# Redesigning a minibinder for a bacterial glutaredoxin domain-containing protein

The target is a glutaredoxin domain-containing protein from bacteria.

Target sequence: MSTEQFPHRIVILPARRCRRSRKIMQYLDERGIPYTRIPLETDEGVAIAQRYNMRASPGILVDGVSHNPFEILDPDRCRVDEEKARALFGPHRGQ

Starting minibinder sequence: SLDGLTPEQIAALANPYMQFVYRQALNGKISLEEAKKKLKKLLKIMKKYAPDYADLSKIRIEYMIRQIAKALAQ

All structures and changes in binding described here were predicted by a computational model rather than measured.

## Helix 3 and the target's loops

In trial 1, the binder received p.Leu56Phe and was predicted to bind more weakly than its parent, the starting design. Leu56, in binder helix 3, lay against target Leu40, Met54, Arg55 and Ala56. Phenylalanine kept these partners and reached target Ala49, while binder Asp52 lost its salt bridge to target Arg77. The bulkier ring may have shifted the helix at a cost to its neighbors.

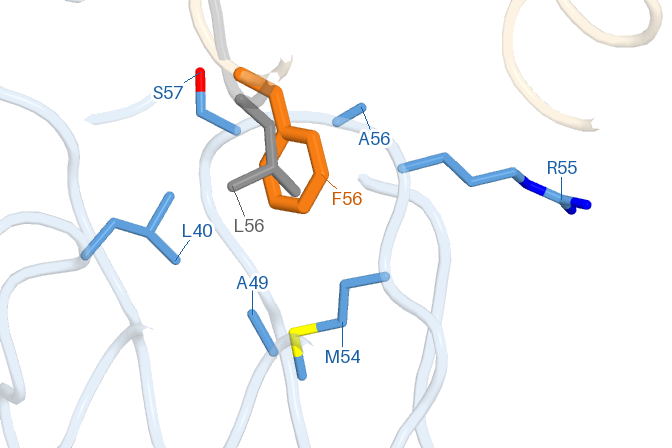
The p.Leu56Phe mutation near target Leu40, Ala49 and Met54 to Ser57, with the old side chain gray, the new one orange and target residues blue. Throughout, dashed lines are the polar contacts of just the one model drawn; the text goes by what most predictions agree on, which may be fewer bonds.

Trial 2 combined p.Ile59Val and p.Tyr63Leu, which were predicted to destabilize the complex greatly. In the parent, binder Ile59 met target Ala15, Leu40 and Glu41, and binder Tyr63 rested on target Asp43 and Val46. The variant could not be placed reliably on the target. Shrinking both side chains may have left this part of helix 3 with too little support.

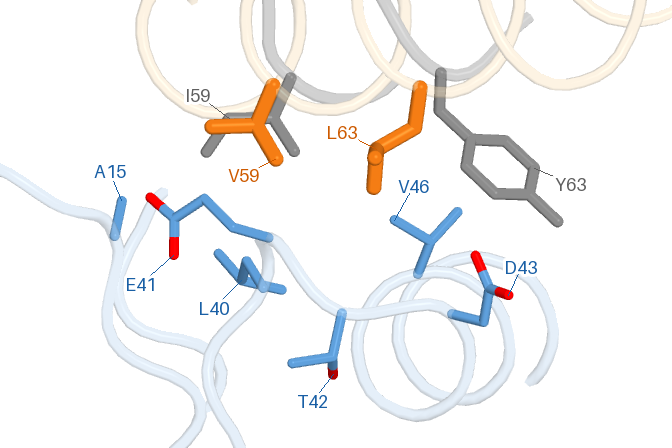
The p.Ile59Val and p.Tyr63Leu mutations beside target Ala15, Leu40 to Asp43 and Val46.

With p.Tyr53Trp, trial 3 was inferior by the score. Binder Tyr53 touched target Arg55, Ala56 and Phe70, a setting that suits a flat aromatic ring. Tryptophan also reached target Asn68, but Ala11 in binder helix 1 lost touch with target Arg55. The larger ring perhaps disturbed the way the binder enclosed that arginine.

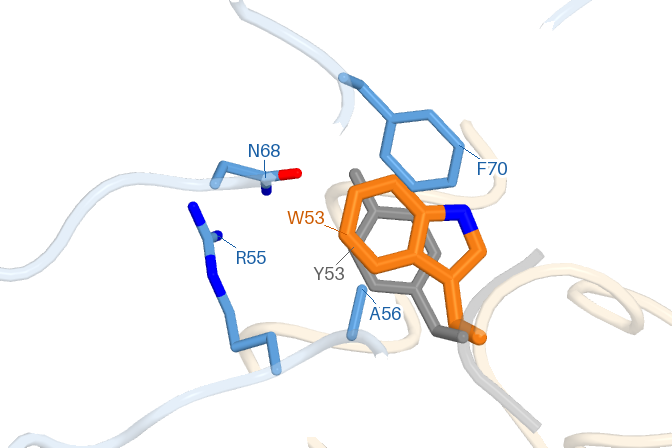
The p.Tyr53Trp mutation with target Arg55, Ala56, Asn68 and Phe70.

Trial 4 paired p.Asp52Phe with p.Tyr53His, and the variant was predicted to bind more weakly. Binder Phe52 kept the backbone hydrogen bond to target Arg20 and the contact with target Phe70. It traded the aspartate's salt bridges to target Arg20 and Arg77 for contact with target Pro75 and Asp76. The smaller binder His53 no longer reached target Ala56. Either the lost charge or the smaller ring could have been responsible.

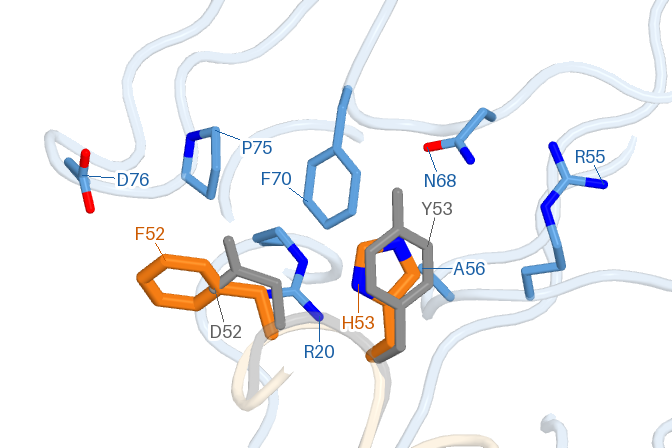
The p.Asp52Phe and p.Tyr53His mutations among target Arg20, Arg55, Ala56, Phe70, Pro75 and Asp76.

Trial 5 introduced p.Asp52Asn, p.Leu56Ala, p.Ile59Thr and p.Tyr63Phe, and was far inferior by the score. No dependable binding arrangement emerged. The mutations removed a charge, a hydroxyl and much of the nonpolar surface facing target Leu40, so several losses probably added up along helix 3.

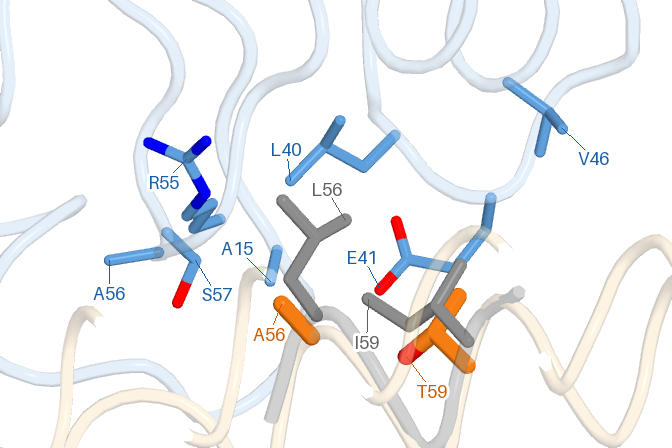
The p.Leu56Ala and p.Ile59Thr mutations, overlaid on the parent's pose, near target Ala15, Leu40, Glu41, Val46 and Arg55 to Ser57.

## The flanks and face of helix 3

The mutations of trial 6, p.Pro16Ala, p.Gln19Lys, p.Ser57Asp and p.Arg60Leu, left predicted binding essentially unchanged. Binder positions 16 and 57 made no lasting contact with the target before or after, and positions 19 and 60 only grazed the area around target Gln50. Binder Glu8 lost its salt bridge to target Arg55, and binder Asn15 its hydrogen bond to target Asn53, with no evident net cost. The starting design remained the parent.

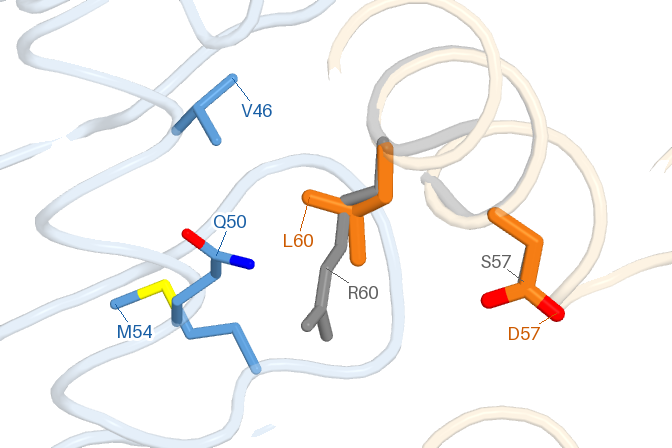
The p.Arg60Leu and p.Ser57Asp mutations with target Val46, Gln50 and Met54.

In trial 7, p.Asp52Ser and p.Tyr63Leu were predicted to make the binder attach much more weakly. Binder Ser52 kept the backbone hydrogen bond to target Arg20 and formed a hydrogen bond with target Arg77, but its neutral side chain could make no salt bridges. Binder Leu63 still touched target Val46 but lost target Asp43. Both variants containing Leu63 had now fared very poorly, suggesting that a purely nonpolar group suited this partly acidic spot badly, although leucine was never tested alone.

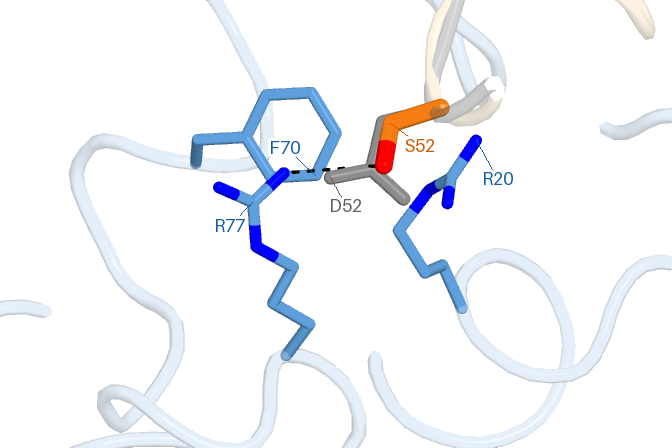
The p.Asp52Ser mutation beside target Arg20, Phe70 and Arg77.

Trial 8 brought in p.Asp55His and p.Tyr63His, which were predicted to stabilize the complex. Binder Asp55 had only brushed target Arg20 and Ser57. His55 settled against target Ala15, Arg17 and Cys18 and formed a hydrogen bond with the backbone of target Arg16. Binder His63 kept the contact with target Val46 and made a hydrogen bond to target Asp43.

Histidine offers both a flat surface and hydrogen-bonding nitrogens, which plausibly suited each site, though their contributions could not be separated. Binder Asn15 also gained a hydrogen bond to the backbone of target Met54, but that bond had appeared in inferior variants too. This design became the parent.

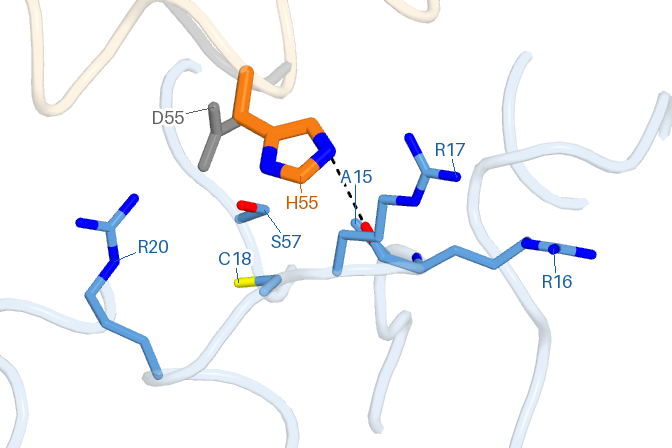
The p.Asp55His mutation next to target Ala15 to Cys18, Arg20 and Ser57.

For p.Met64Phe, in trial 9, the prediction was that the binder would hold more weakly. Binder Met64 had no persistent target partner, and phenylalanine only skimmed target Gln50. Meanwhile, the adjacent binder His63 lost its hydrogen bond to target Asp43, so the ring may have unsettled its neighbor while adding little itself.

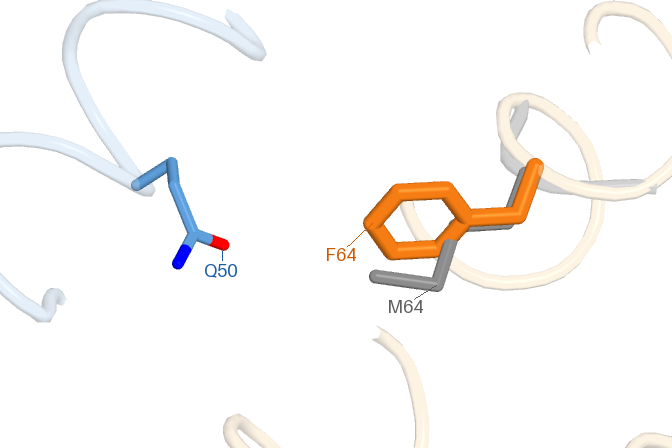
The p.Met64Phe mutation near target Gln50.

Trial 10 tested p.Leu56Gln, which was predicted to destabilize the complex severely. The model could no longer dock the binder with confidence. Glutamine is close to leucine in size, but its amide needs hydrogen-bonding partners that the side chains of target Leu40, Met54 and Ala56 would struggle to supply. This single mutation suggested that binder position 56 needed to be hydrophobic.

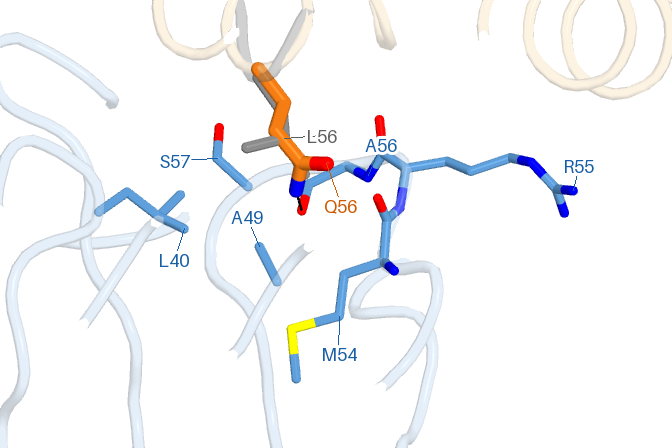
The p.Leu56Gln mutation among target Leu40, Ala49 and Met54 to Ser57.

## Helix 1 and helix 3 around target Arg55 and Asp43

Trial 11 made the mutation p.Glu8Asp and was superior by the score. Glu8, in binder helix 1, had formed a salt bridge with target Arg55. Aspartate preserved it and also nestled against the arginine, perhaps because a shorter, less flexible side chain held the pair closer. The gain came even though binder Asp52 lost its salt bridge to target Arg20. The Asp8 variant took over as the parent.

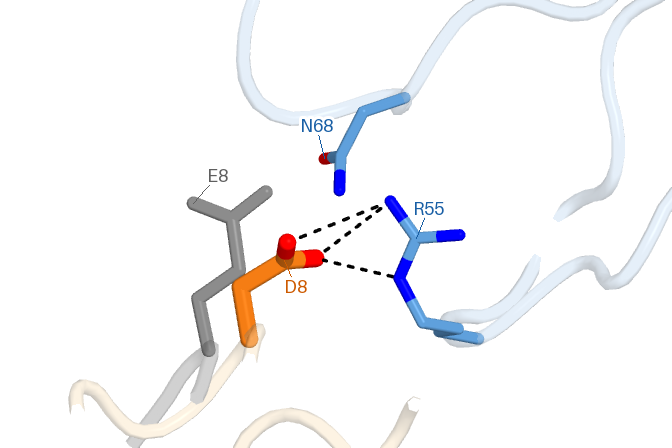
The p.Glu8Asp mutation with target Arg55 and Asn68.

In trial 12, p.Gln67Lys made no appreciable difference to the score. Both side chains, farther along binder helix 3, had only glancing contact with target Asp43. A positive charge near an acid can help, but this lysine formed no salt bridge, and the mutation was not retained.

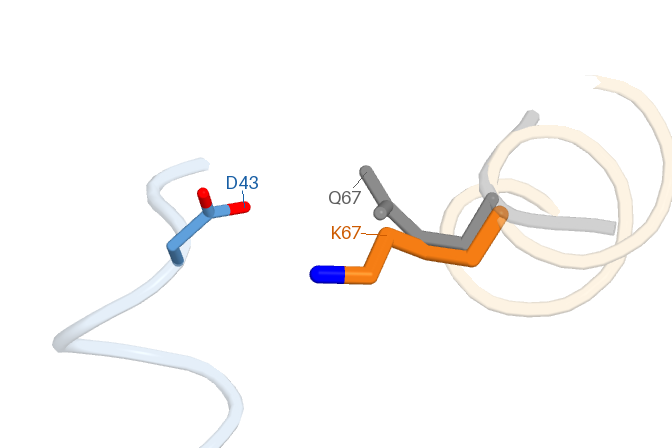
The p.Gln67Lys mutation near target Asp43.

Trial 13 combined p.Asp8Glu, p.Arg23Gln, p.Leu56Phe and p.His63Tyr, giving a design predicted to bind more weakly. Binder Glu8 kept the salt bridge to target Arg55 but lost the closer fit, and binder position 23 stayed out of the interface. Binder Phe56 again reached target Ala49, and binder Tyr63 made a hydrogen bond to target Asp43, which His63 was no longer doing in this parent. However, binder Ile59 lost target Ala15, and binder Arg60 lost target Gln50. The result fitted trials 1 and 11, where Phe56 and Glu8 had each been the poorer choice.

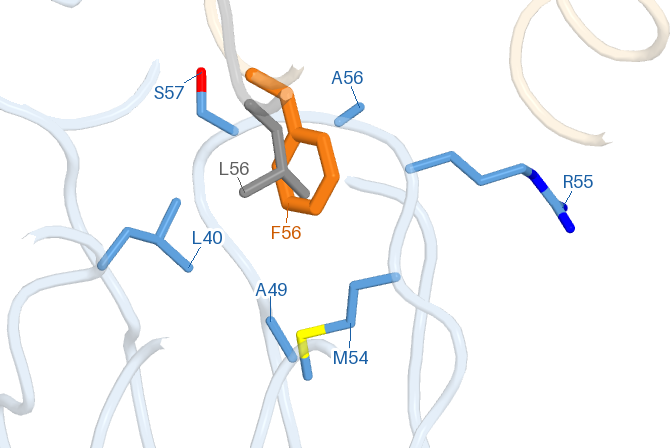
The p.Leu56Phe mutation of trial 13 beside target Leu40, Ala49 and Met54 to Ser57.

Together, p.Asp52Asn, p.His55Phe, p.Leu56Glu and p.His63Lys made trial 14 far inferior by the score. The modelled complex was too uncertain for contacts to be assigned. Binder Phe55 lacked the ring nitrogens available for bonding to the backbone of target Arg16, and binder Glu56 brought a charge to a hydrophobic patch. Given trial 10, the latter might have been enough by itself.

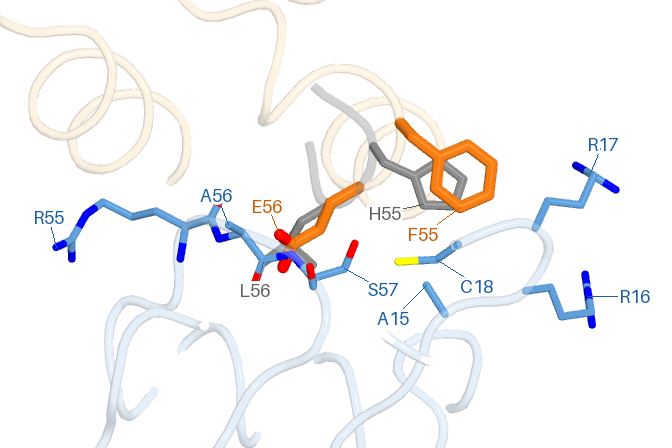
The p.His55Phe and p.Leu56Glu mutations, overlaid on the parent's pose, near target Ala15 to Cys18 and Arg55 to Ser57.

## The target surface from Leu40 to Ser57

Trial 15 tested p.Asn15Ser, which was predicted to destabilize the complex. Asn15, in binder helix 1, had made hydrogen bonds to target Asn53 and the backbone of target Met54. Serine was apparently too short, making only faint contact with target Asn53. Binder Asp52 regained its salt bridge to target Arg20, and binder His55 recovered contact with target Ala15 and Cys18, but these gains did not compensate.

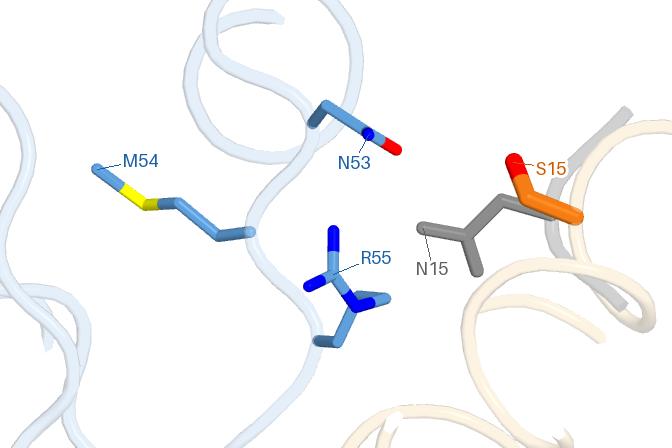
The p.Asn15Ser mutation with target Asn53, Met54 and Arg55.

In trial 16, a binder carrying p.Asp8Asn, p.Ala12Arg, p.Gln19Asn and p.Ile59Gln was predicted to bind far more weakly. It found no trustworthy position on the target. The mutations neutralized the acidic partner of target Arg55, put a positive charge near that arginine, and replaced the isoleucine facing target Ala15 and Leu40 with a polar amide. Any of these could have contributed.

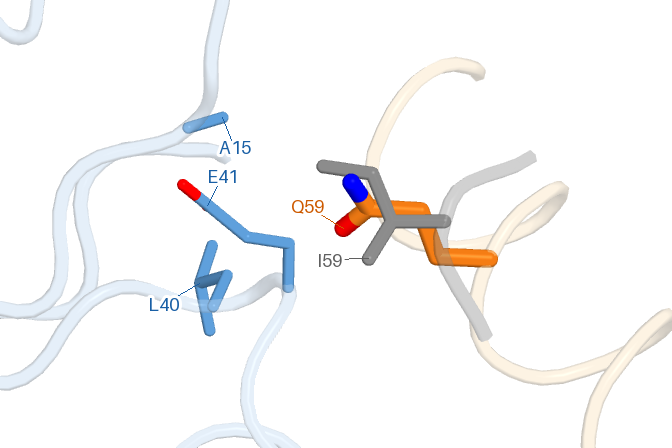
The p.Ile59Gln mutation beside target Ala15, Leu40 and Glu41.

Trial 17 introduced p.Tyr22Lys, p.Leu56Phe, p.Ser57Tyr and p.Arg60Met, and the variant was predicted to bind more tightly. Binder position 22 remained clear of the target. Binder Phe56 kept leucine's partners and added target Ala49 and Ser57. Binder Tyr57 leaned on target Arg55, whereas serine had made no lasting contact. Binder Met60 spread across target Val46, Ala49 and Gln50, where arginine had rested only on Gln50.

Phe56 had been part of inferior designs in trials 1 and 13, so its value probably depended on its neighbors. Tyr57 and Met60 may have completed a broader nonpolar face around it, or may have supplied the gain themselves. All four mutations were kept.

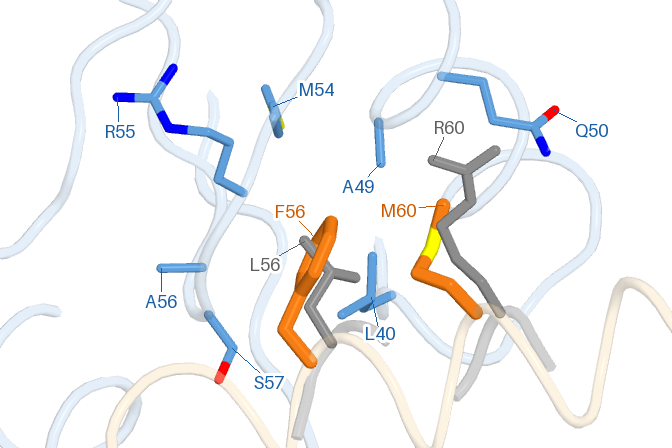
The p.Leu56Phe and p.Arg60Met mutations among target Leu40, Ala49, Gln50 and Met54 to Ser57.

## The interface as a whole

The trial 17 design was the best overall and was predicted to bind much more tightly than the starting design, with a confidently modelled interface. It carried p.Glu8Asp, p.Tyr22Lys, p.Asp55His, p.Leu56Phe, p.Ser57Tyr, p.Arg60Met and p.Tyr63His.

Final minibinder sequence: SLDGLTPDQIAALANPYMQFVKRQALNGKISLEEAKKKLKKLLKIMKKYAPDYAHFYKIMIEHMIRQIAKALAQ

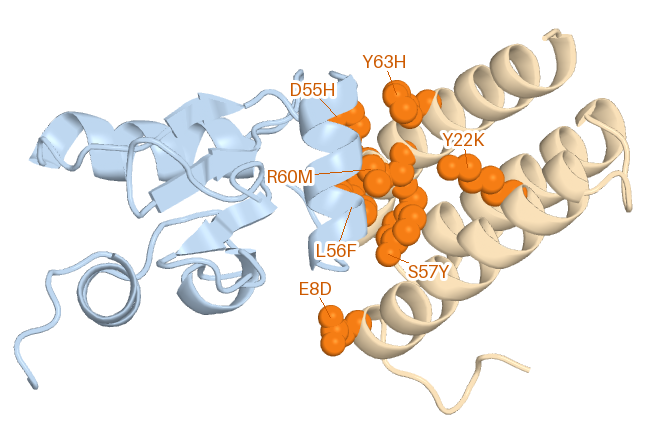
The final complex, with the target pale blue, the binder pale orange and side chains that differ from the start shown as orange spheres.

The predictions favored a hydrophobic center on binder helix 3, with Ile59 and leucine or phenylalanine at position 56 covering target Leu40 and its surroundings. Phenylalanine appeared in a superior design only alongside Tyr57 and Met60, which extended the contact to target Arg55 and the target helix bearing Val46 and Ala49.

Around that center, they favored side chains matched to polar partners. Target Arg55 was met by a short acid at binder position 8, which also bonded to target Asn68, and by binder Ala11, Tyr53 and Tyr57. Binder Asn15 made hydrogen bonds to target Asn53 and the Met54 backbone. Histidines at binder positions 55 and 63 did the same with the target's Arg16 backbone and Asp43. Binder Asp52 held target Arg20 through a backbone hydrogen bond and touched target Phe70, although its salt bridges were absent from the final model.

The predictions argued most clearly against a polar residue at binder position 56, and also against Ser15, Trp53 and Phe64. Replacing binder Asp52 or Ile59, or placing leucine at position 63, always accompanied weaker predicted binding, though only in combination with other mutations.